# A nanobody against an anti-sigma factor antagonist

A proline flanked by hydrophobic residues sits in a loop at the middle of this site, with charged helices to one side. The target is an anti-sigma factor antagonist from Desulfovibrionaceae, possibly a single domain of it, and the binder is a nanobody. All structures and binding effects here are computed predictions, not experimental findings.

Target sequence: MELIVTTTGPVTVLKIDGRLDSGSSKELEDKVMGVVTGGATKVVMDFGGVDYINSSGLRVLLMAFQHLKRGGGMLHLCDIKDYMREVFEISGYNELFPIFPDQAQAVAGFKG

Starting nanobody: EVQLVESGGGLVQAGGSLRLSCVASGIDISGKQMAWYRQPPGNERDWVATIVGDYPAYADSVKGRFTVSRDNAKNTLYLQMNSLEPEDTATYYCWDNRRRIWGQGTLVTVSS

The two are predicted to dock like this:
């Protein structure tokens, strides 16, 4: 799993490439929590390079969302492949934070 | 059968307001990601607004003028459009993100 962190104005973008299994999800957790505890409040996670996610990966997203929400921020997702969308729906995540078709919309959806 | 039915479109002068409704049948939209899109004449569909739970997100072009909301008891999504401009002229569509279902659309024409 590879992770690229960039900023676009006040928005932090995390582009994830590879698989999110138990091992790589721990790497993601460390980086994401570093970003959000470091003050980021508007976070986009781009799943365009992600072809697999398990329960450990989904838990990281929930942890990030909960932290951002407490700080008055929000998590936006984008670029989720069609076959992976059902995983997010079964987990109820499509009721917690918005899933956009692309990064541009996910960034634009923040007000600021 | 799942259906989304938009209403409330019409002819309005620039600076005016309209409220669009999208009544869902065959599904419960409570808490779920719903969106409004619009298709200007001769152009592609453009994203307007998204709502997930109580969290709204807006395209820059409508920020501060449009408000997305829903009434769970009526299973209805709303778009309040204020300070309308001729550029807002389009067919407006309701979108269920999970099932990827469009409504039939409602035409809004804003005259100068």
């Amino acid at each position: 799993m590879e992770l690229i962190v960039t900023t676009t104005g006040p928005v932090t973008v995390l582009k994830i490439d590879g698989r999110l299994d138990s091992g790589s999800s721990k790497e993601l957790e460390d980086k994401v929590m570093g970003v959000v505890t470091g003050g980021a409040t508007k976070v986009v996670m781009d799943f365009g390079g992600v072809d697999y996610i398990n329960s450990s990966g989904l838990r990281v997203l929930l942890m990030a969302f909960q932290h951002l929400k407490r700080g008055g921020g929000m998590l936006h997702l984008c670029d989720i492949k069609d076959y992976m969308r059902e995983v997010f729906e079964i987990s109820g995540y499509n009721e917690l934070f918005p899933i956009f078709p692309d990064q541009a919309q996910a960034v634009a959806g923040f007000k600021g | 059968e799942v259906q989304l039915v938009e209403s409330g479109g019409g002819l309005v002068q620039a600076g005016g307001s309209l409220r669009l409704s999208c009544v869902a049948s065959g599904i419960d939209i409570s808490g779920k990601q719903m969106a409004w899109y619009r298709q200007p004449p001769g152009n592609e569909r453009d994203w307007v607004a998204t709502i997930v739970g109580d969290y709204p997100a807006y395209a820059d072009s409508v920020k501060g003028r449009f408000t997305v909301s829903r009434d769970n008891a009526k299973n209805t999504l709303y778009l309040q459009m204020n300070s309308l401009e001729p550029e807002d002229t389009a067919t407006y569509y309701c979108w269920d993100n999970r099932r990827r279902i469009w409504g039939q659309g409602t035409l809004v024409t804003v005259s100068s």

Numbering runs sequentially along each chain, without an antibody scheme. Edits always refer to the binder, and each trial is compared with the working design, the best so far.

## CDR2 and CDR3 around the central loop

Trial 1 is V52F+Y55E, both in CDR2. Binder V52 rests against target E95, L96, F97 and the central proline, P98. Binder Y55 touches target M74, H76 and P98, and hydrogen-bonds to H76. With this pair introduced, the predicted verdict for binding is severe impairment. No reliable complex emerges. Phenylalanine may crowd the loop, but the lost tyrosine ring could also matter.

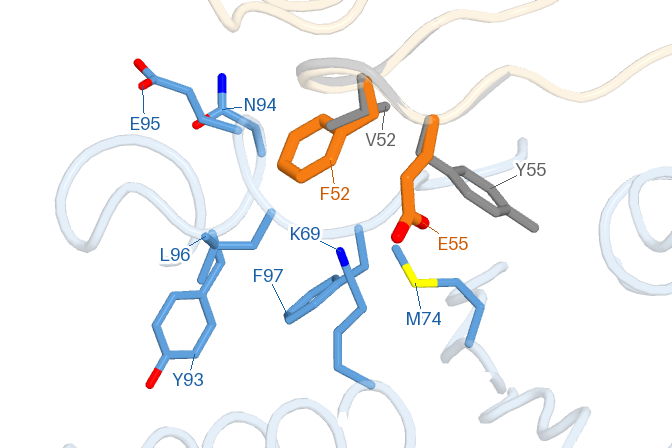
V52F+Y55E near target M74 and E95 to F97, with old side chains gray, new ones orange and target residues blue. Each close-up shows one of several predicted models, with close polar atoms joined by dashes; the text follows the consensus of the predictions, so the two can differ.

Trial 2 looks at G53L+R98K. Binder G53 in CDR2 grazes target E95, while binder R98 in CDR3 forms a salt bridge with target E89. The predicted call is sharply reduced binding, with no dependable pose. Lysine keeps the charge but lacks arginine's reach and broad hydrogen-bonding head, though either edit could be responsible.

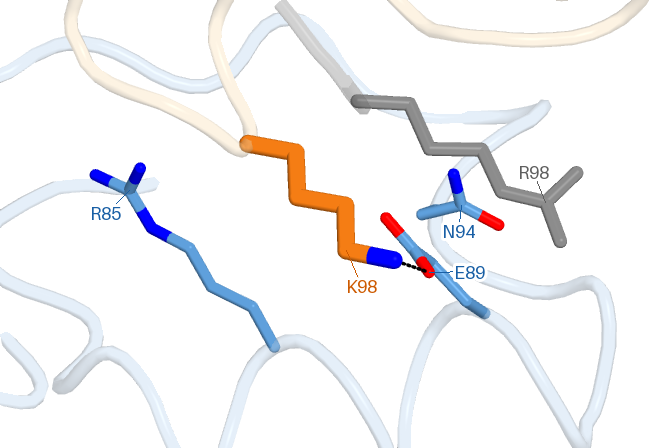
R98K beside target R85, E89 and N94.

Trial 3, G31M+Y55N, replaces a CDR1 glycine that brushes target E95 and the tyrosine bonded to target H76. It is a large predicted loss for binding. The binder cannot be placed reliably, so added bulk and lost ring contacts both remain possible causes.

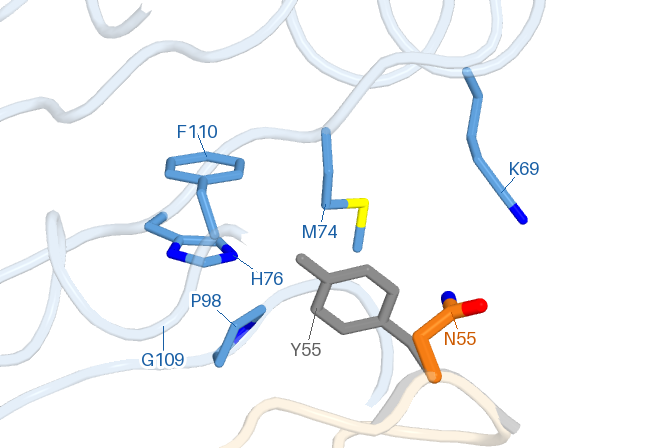
Y55N near target M74, H76 and P98.

Trial 4, V52M+R100Y, changes the valine on the central loop and a CDR3 arginine that pairs with target D82 while lying against target R85. Relative to the working design, this makes a much poorer predicted binder, with no settled pose. Tyrosine removes a possible repulsion from R85 but forfeits the salt bridge, and methionine may be too long for position 52.

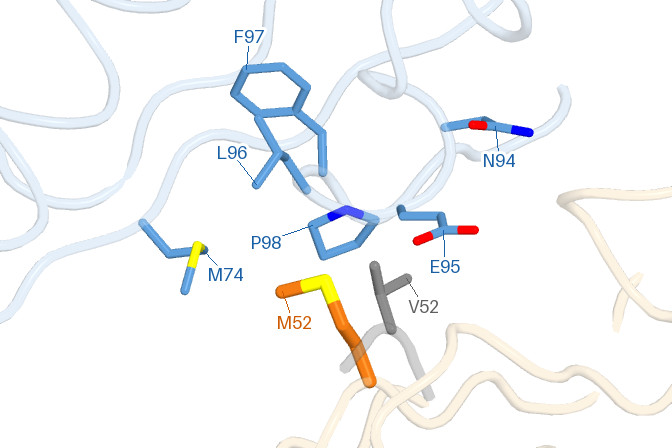
V52M against target E95 to P98.

## CDR1 and the neighboring contacts

Trial 5 tests Q33N+Y58I. Binder Q33 in CDR1 touches target P98 and hydrogen-bonds to the backbone of target I99, while binder Y58 in CDR2 leans on target K111. The computed verdict is a loss. N33 keeps the backbone bond but leaves P98, and I58 only skims target A108. The pose shifts, gaining a bond from binder T50 to target Q105 but pulling binder K32 and V52 off target E95. The smaller side chains probably cover too little surface.

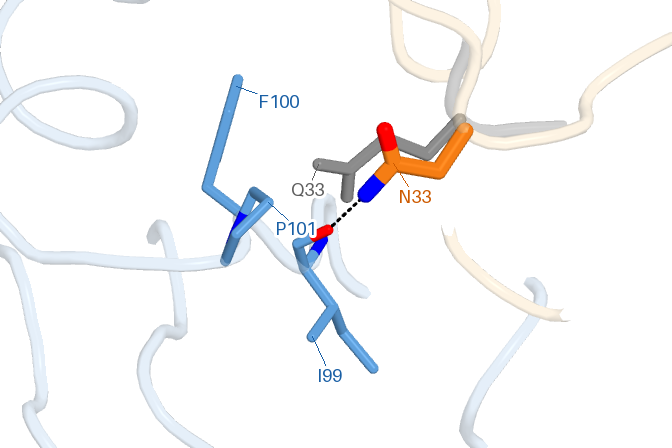
Q33N beside target I99, F100 and P101.

Trial 6, V52H+N97L, alters the central valine and a CDR3 asparagine that makes a backbone hydrogen bond with target R85. If these edits go in, binding is expected to suffer badly. No credible pose results. A polar ring may suit the hydrophobic loop poorly, and leucine offers R85 no polar side chain.

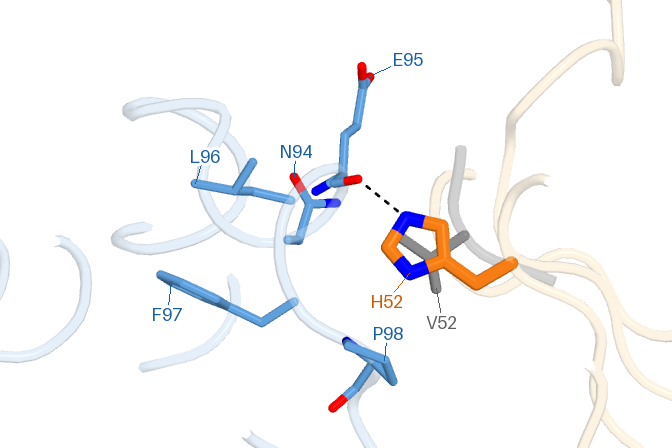
V52H against target E95 to P98.

Trial 7 examines Q33M+R98N, replacing the binder's partners for the target's I99 backbone and E89. The prediction is greatly reduced binding, without a trustworthy complex. Plausibly, two polar anchors go at once: methionine cannot replace the amide's hydrogen bond, and asparagine cannot form a salt bridge.

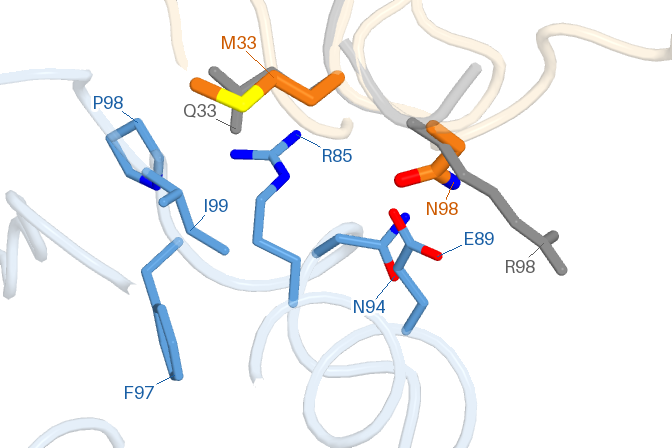
Q33M+R98N near target R85, E89, P98 and I99.

Trial 8, V52F+G53N, enlarges the valine on the target's central loop and the glycine just reaching target E95. It is a heavy predicted loss, leaving the pose unresolved. Enlarging residue 52 has fared badly alongside different partner edits, which suggests limited room there.

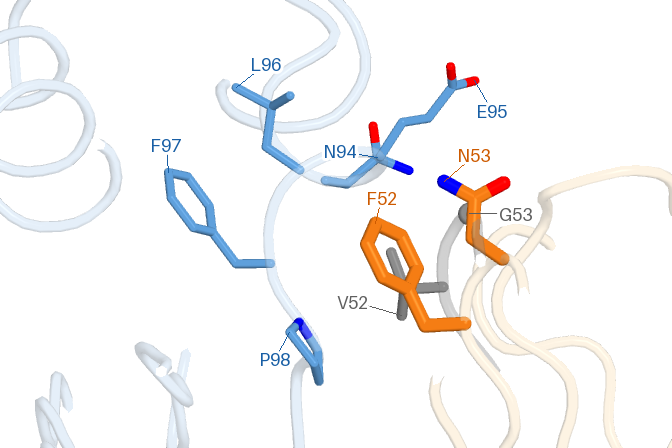
V52F+G53N beside target N94 to P98.

## The flanks of CDR2 and the target's R85

Trial 9, G53L+Y58K, replaces that same glycine and the tyrosine against target K111. Compared with the working design, it makes a better predicted binder, and both edits are carried forward. L53 contacts target E95 and P98, while K58 lightly touches target A108 and G112. The pose shifts, bringing binder Q33 and T50 onto target F100, and T50 into a hydrogen bond with target Q105. Leucine probably covers surface that glycine left bare. Since G53L also appeared in trial 2, suspicion there moves toward R98K.

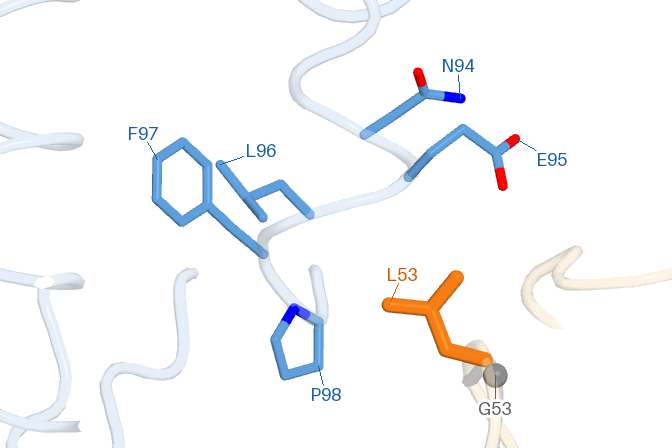
G53L beside target E95 to P98.

Trial 10 tests Y55W+R98Y. Binder Y55 now touches target M74 and P98, and binder R98 lies against target R85 while bridging to E89. The modelled verdict is a large loss, with no reliable pose. Tryptophan may be too bulky, but every replacement of the arginine has accompanied a steep drop, pointing to its salt bridge.

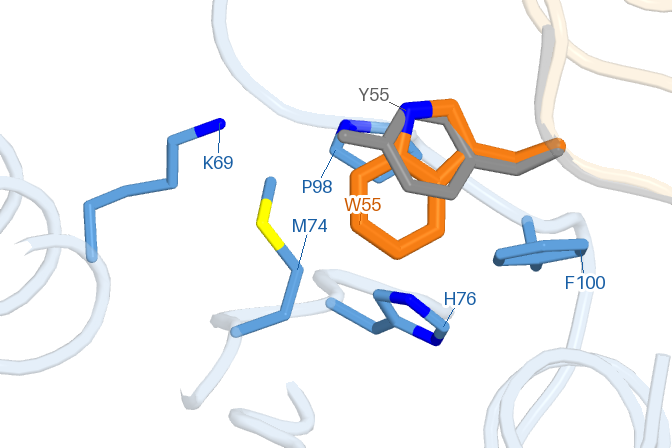
Y55W near target M74, H76 and P98.

Trial 11 is Q33T+N97D. Binder Q33 bonds to the target's I99 backbone and touches F100 and P101, while binder N97 only brushes target R85 and P101. With these edits, the predicted verdict is improvement, and both join the working design. T33 keeps the backbone bond and the P101 contact. D97 forms a salt bridge with R85 and rests on P101, and framework Y37 gains a hydrogen bond to target Q105. The new charge pair is a likely contributor, although neither edit is tested alone.

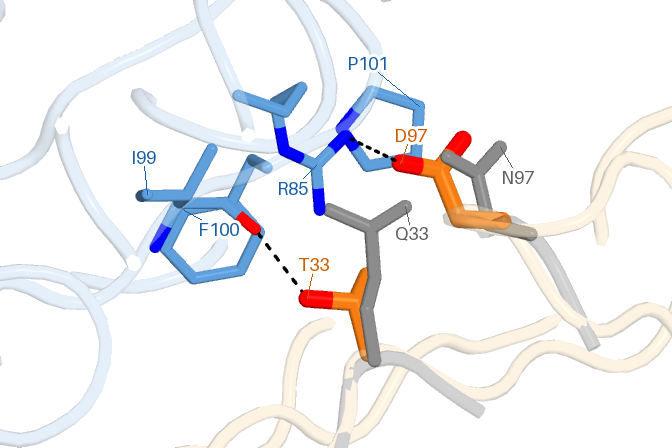
Q33T+N97D among target R85, I99, F100 and P101.

Trial 12 considers L53F+Y55E. Binder L53 touches target E95 and P98, and binder Y55 now touches only P98. The predicted call is enhanced binding, so both edits stay. F53 spreads across target E95 to P98, and E55 hydrogen-bonds to target H76 while still touching P98. A broad ring seems to suit the loop, and a carboxylate the histidine. Y55E is therefore tolerable in this setting, which makes V52F the likelier problem in trial 1.

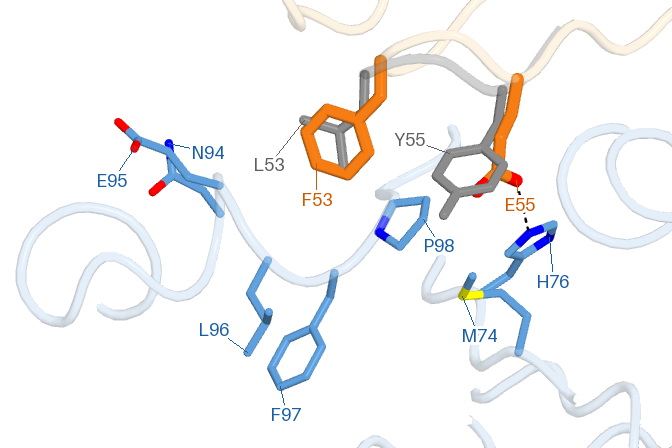
L53F+Y55E near target H76 and E95 to P98.

## The C-terminal helix and the charged rim

Trial 13, A57D+D97S, changes a CDR2 alanine resting on target A108 and the aspartate paired with target R85. It is a major predicted loss, and no firm pose is found. Serine gives up the salt bridge, while the new aspartate may press a charge against a nonpolar spot.

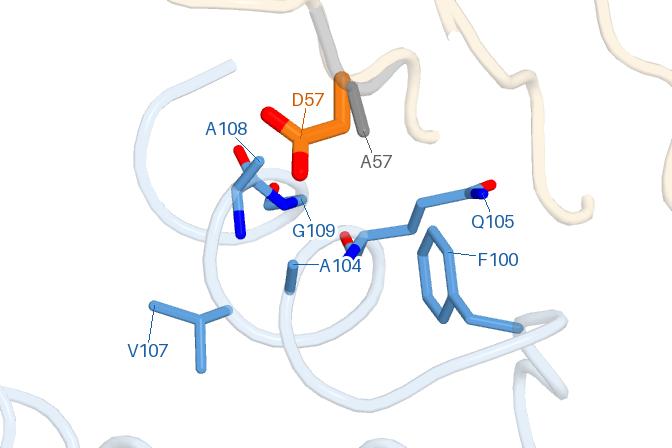
A57D beside target Q105, A108 and G109.

Trial 14 is T50V+D97M. Binder T50 in CDR2 touches target F100 and bonds to Q105, and binder D97 pairs with target R85. Against the working design, this makes a far weaker predicted binder that cannot be placed with confidence. Valine has threonine's shape without its hydroxyl, and methionine has no charge, so both polar links are presumably lost.

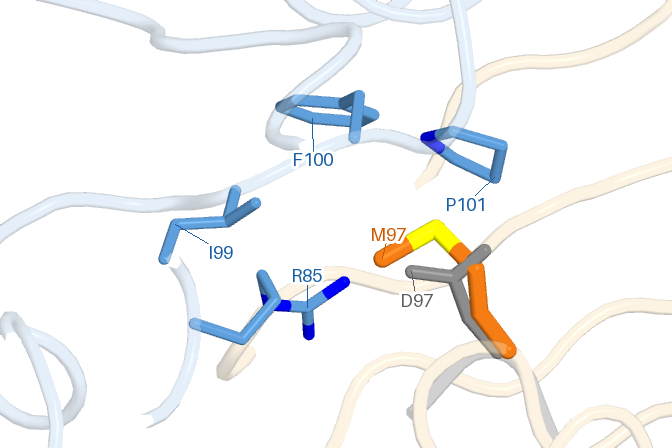
D97M near target R85 and P101.

Trial 15 tests T50S+R100L, altering that threonine and the binder arginine paired with target D82. The computed verdict is a steep loss, without a dependable complex. Serine keeps the hydroxyl but drops a methyl group that may matter against target F100. Leucine, like tyrosine earlier, cannot form the salt bridge.

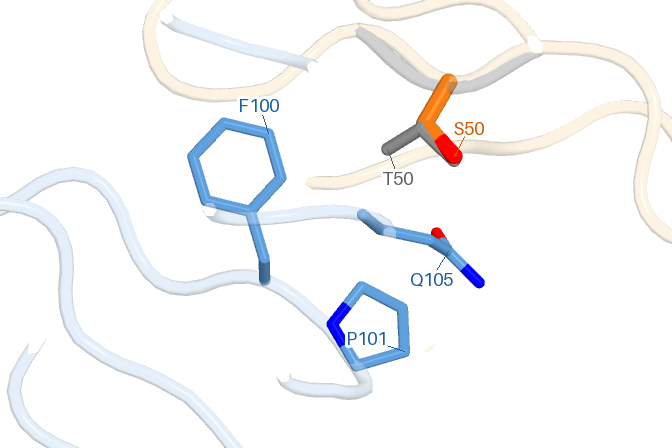
T50S near target F100, P101 and Q105.

## CDR2 from the loop to the C-terminus

Trial 16 is F53R+K58Y. Binder F53 covers target E95 to P98, and binder K58 skims target A108 and G112. If this pair is introduced, the expected verdict is impairment. R53 trades the ring's packing for a hydrogen bond to the E95 backbone, and Y58 settles against G112. These new contacts apparently do not repay the lost hydrophobic cover.

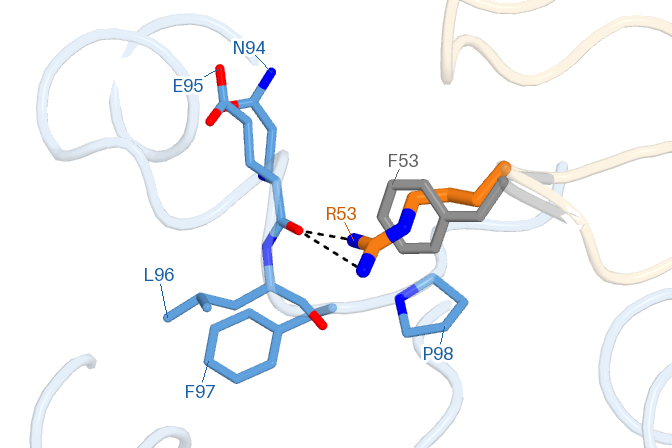
F53R beside target E95 to P98.

Trial 17 looks at V52I+P56R, both in CDR2. Binder V52 now sits on target P98 and F100, and binder P56 on target G112. The predicted call is much reduced binding. I52 adds contact with target I99, while R56 only grazes A108, G109 and G112. The contacts do not readily explain so large a drop, though crowding at 52 or the loss of proline's rigidity might.

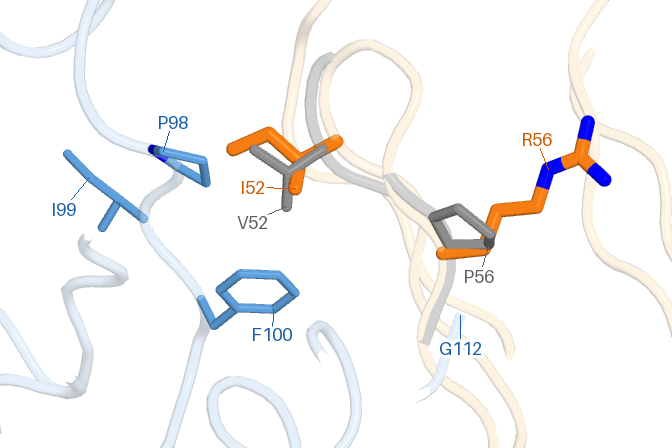
V52I+P56R near target P98, I99, F100 and G112.

## What the target wants

The best design comes from trial 12 and carries Q33T+G53F+Y55E+Y58K+N97D. It is predicted to bind far better than the starting nanobody, with a confidently modelled interface.

Final nanobody: EVQLVESGGGLVQAGGSLRLSCVASGIDISGKTMAWYRQPPGNERDWVATIVFDEPAKADSVKGRFTVSRDNAKNTLYLQMNSLEPEDTATYYCWDDRRRIWGQGTLVTVSS

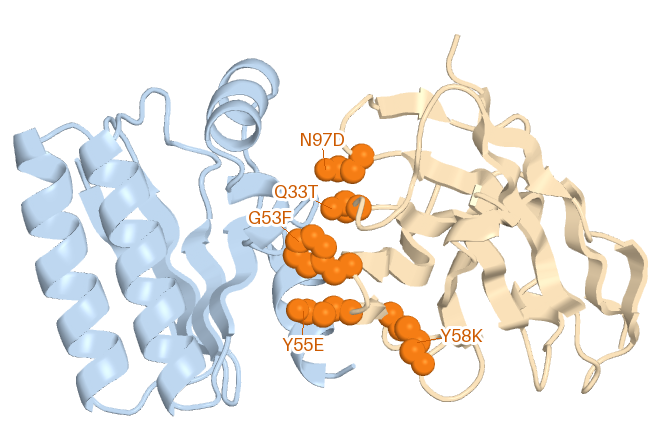
The final complex, target pale blue and binder pale orange, with side chains that differ from the start as orange spheres.

Edits came in pairs, so preferences at single positions are inferences. At the center, the predictions favor a broad hydrophobic side chain at binder 53 over target E95 to P98, beside a compact valine at 52. They favor polar partners around it: T33 for the target's I99 backbone, E55 for target H76, and T50 for target Q105, supported by framework Y37 and W47. In CDR3 they favor three salt bridges, from binder D97, R98 and R100 to target R85, E89 and D82, respectively.

They disfavor enlarging binder 52, giving up the ring at 53, replacing T50 or removing those CDR3 charges. Variants with a charge at 56 or 57, facing the target's C-terminal end, also fare poorly in the predictions.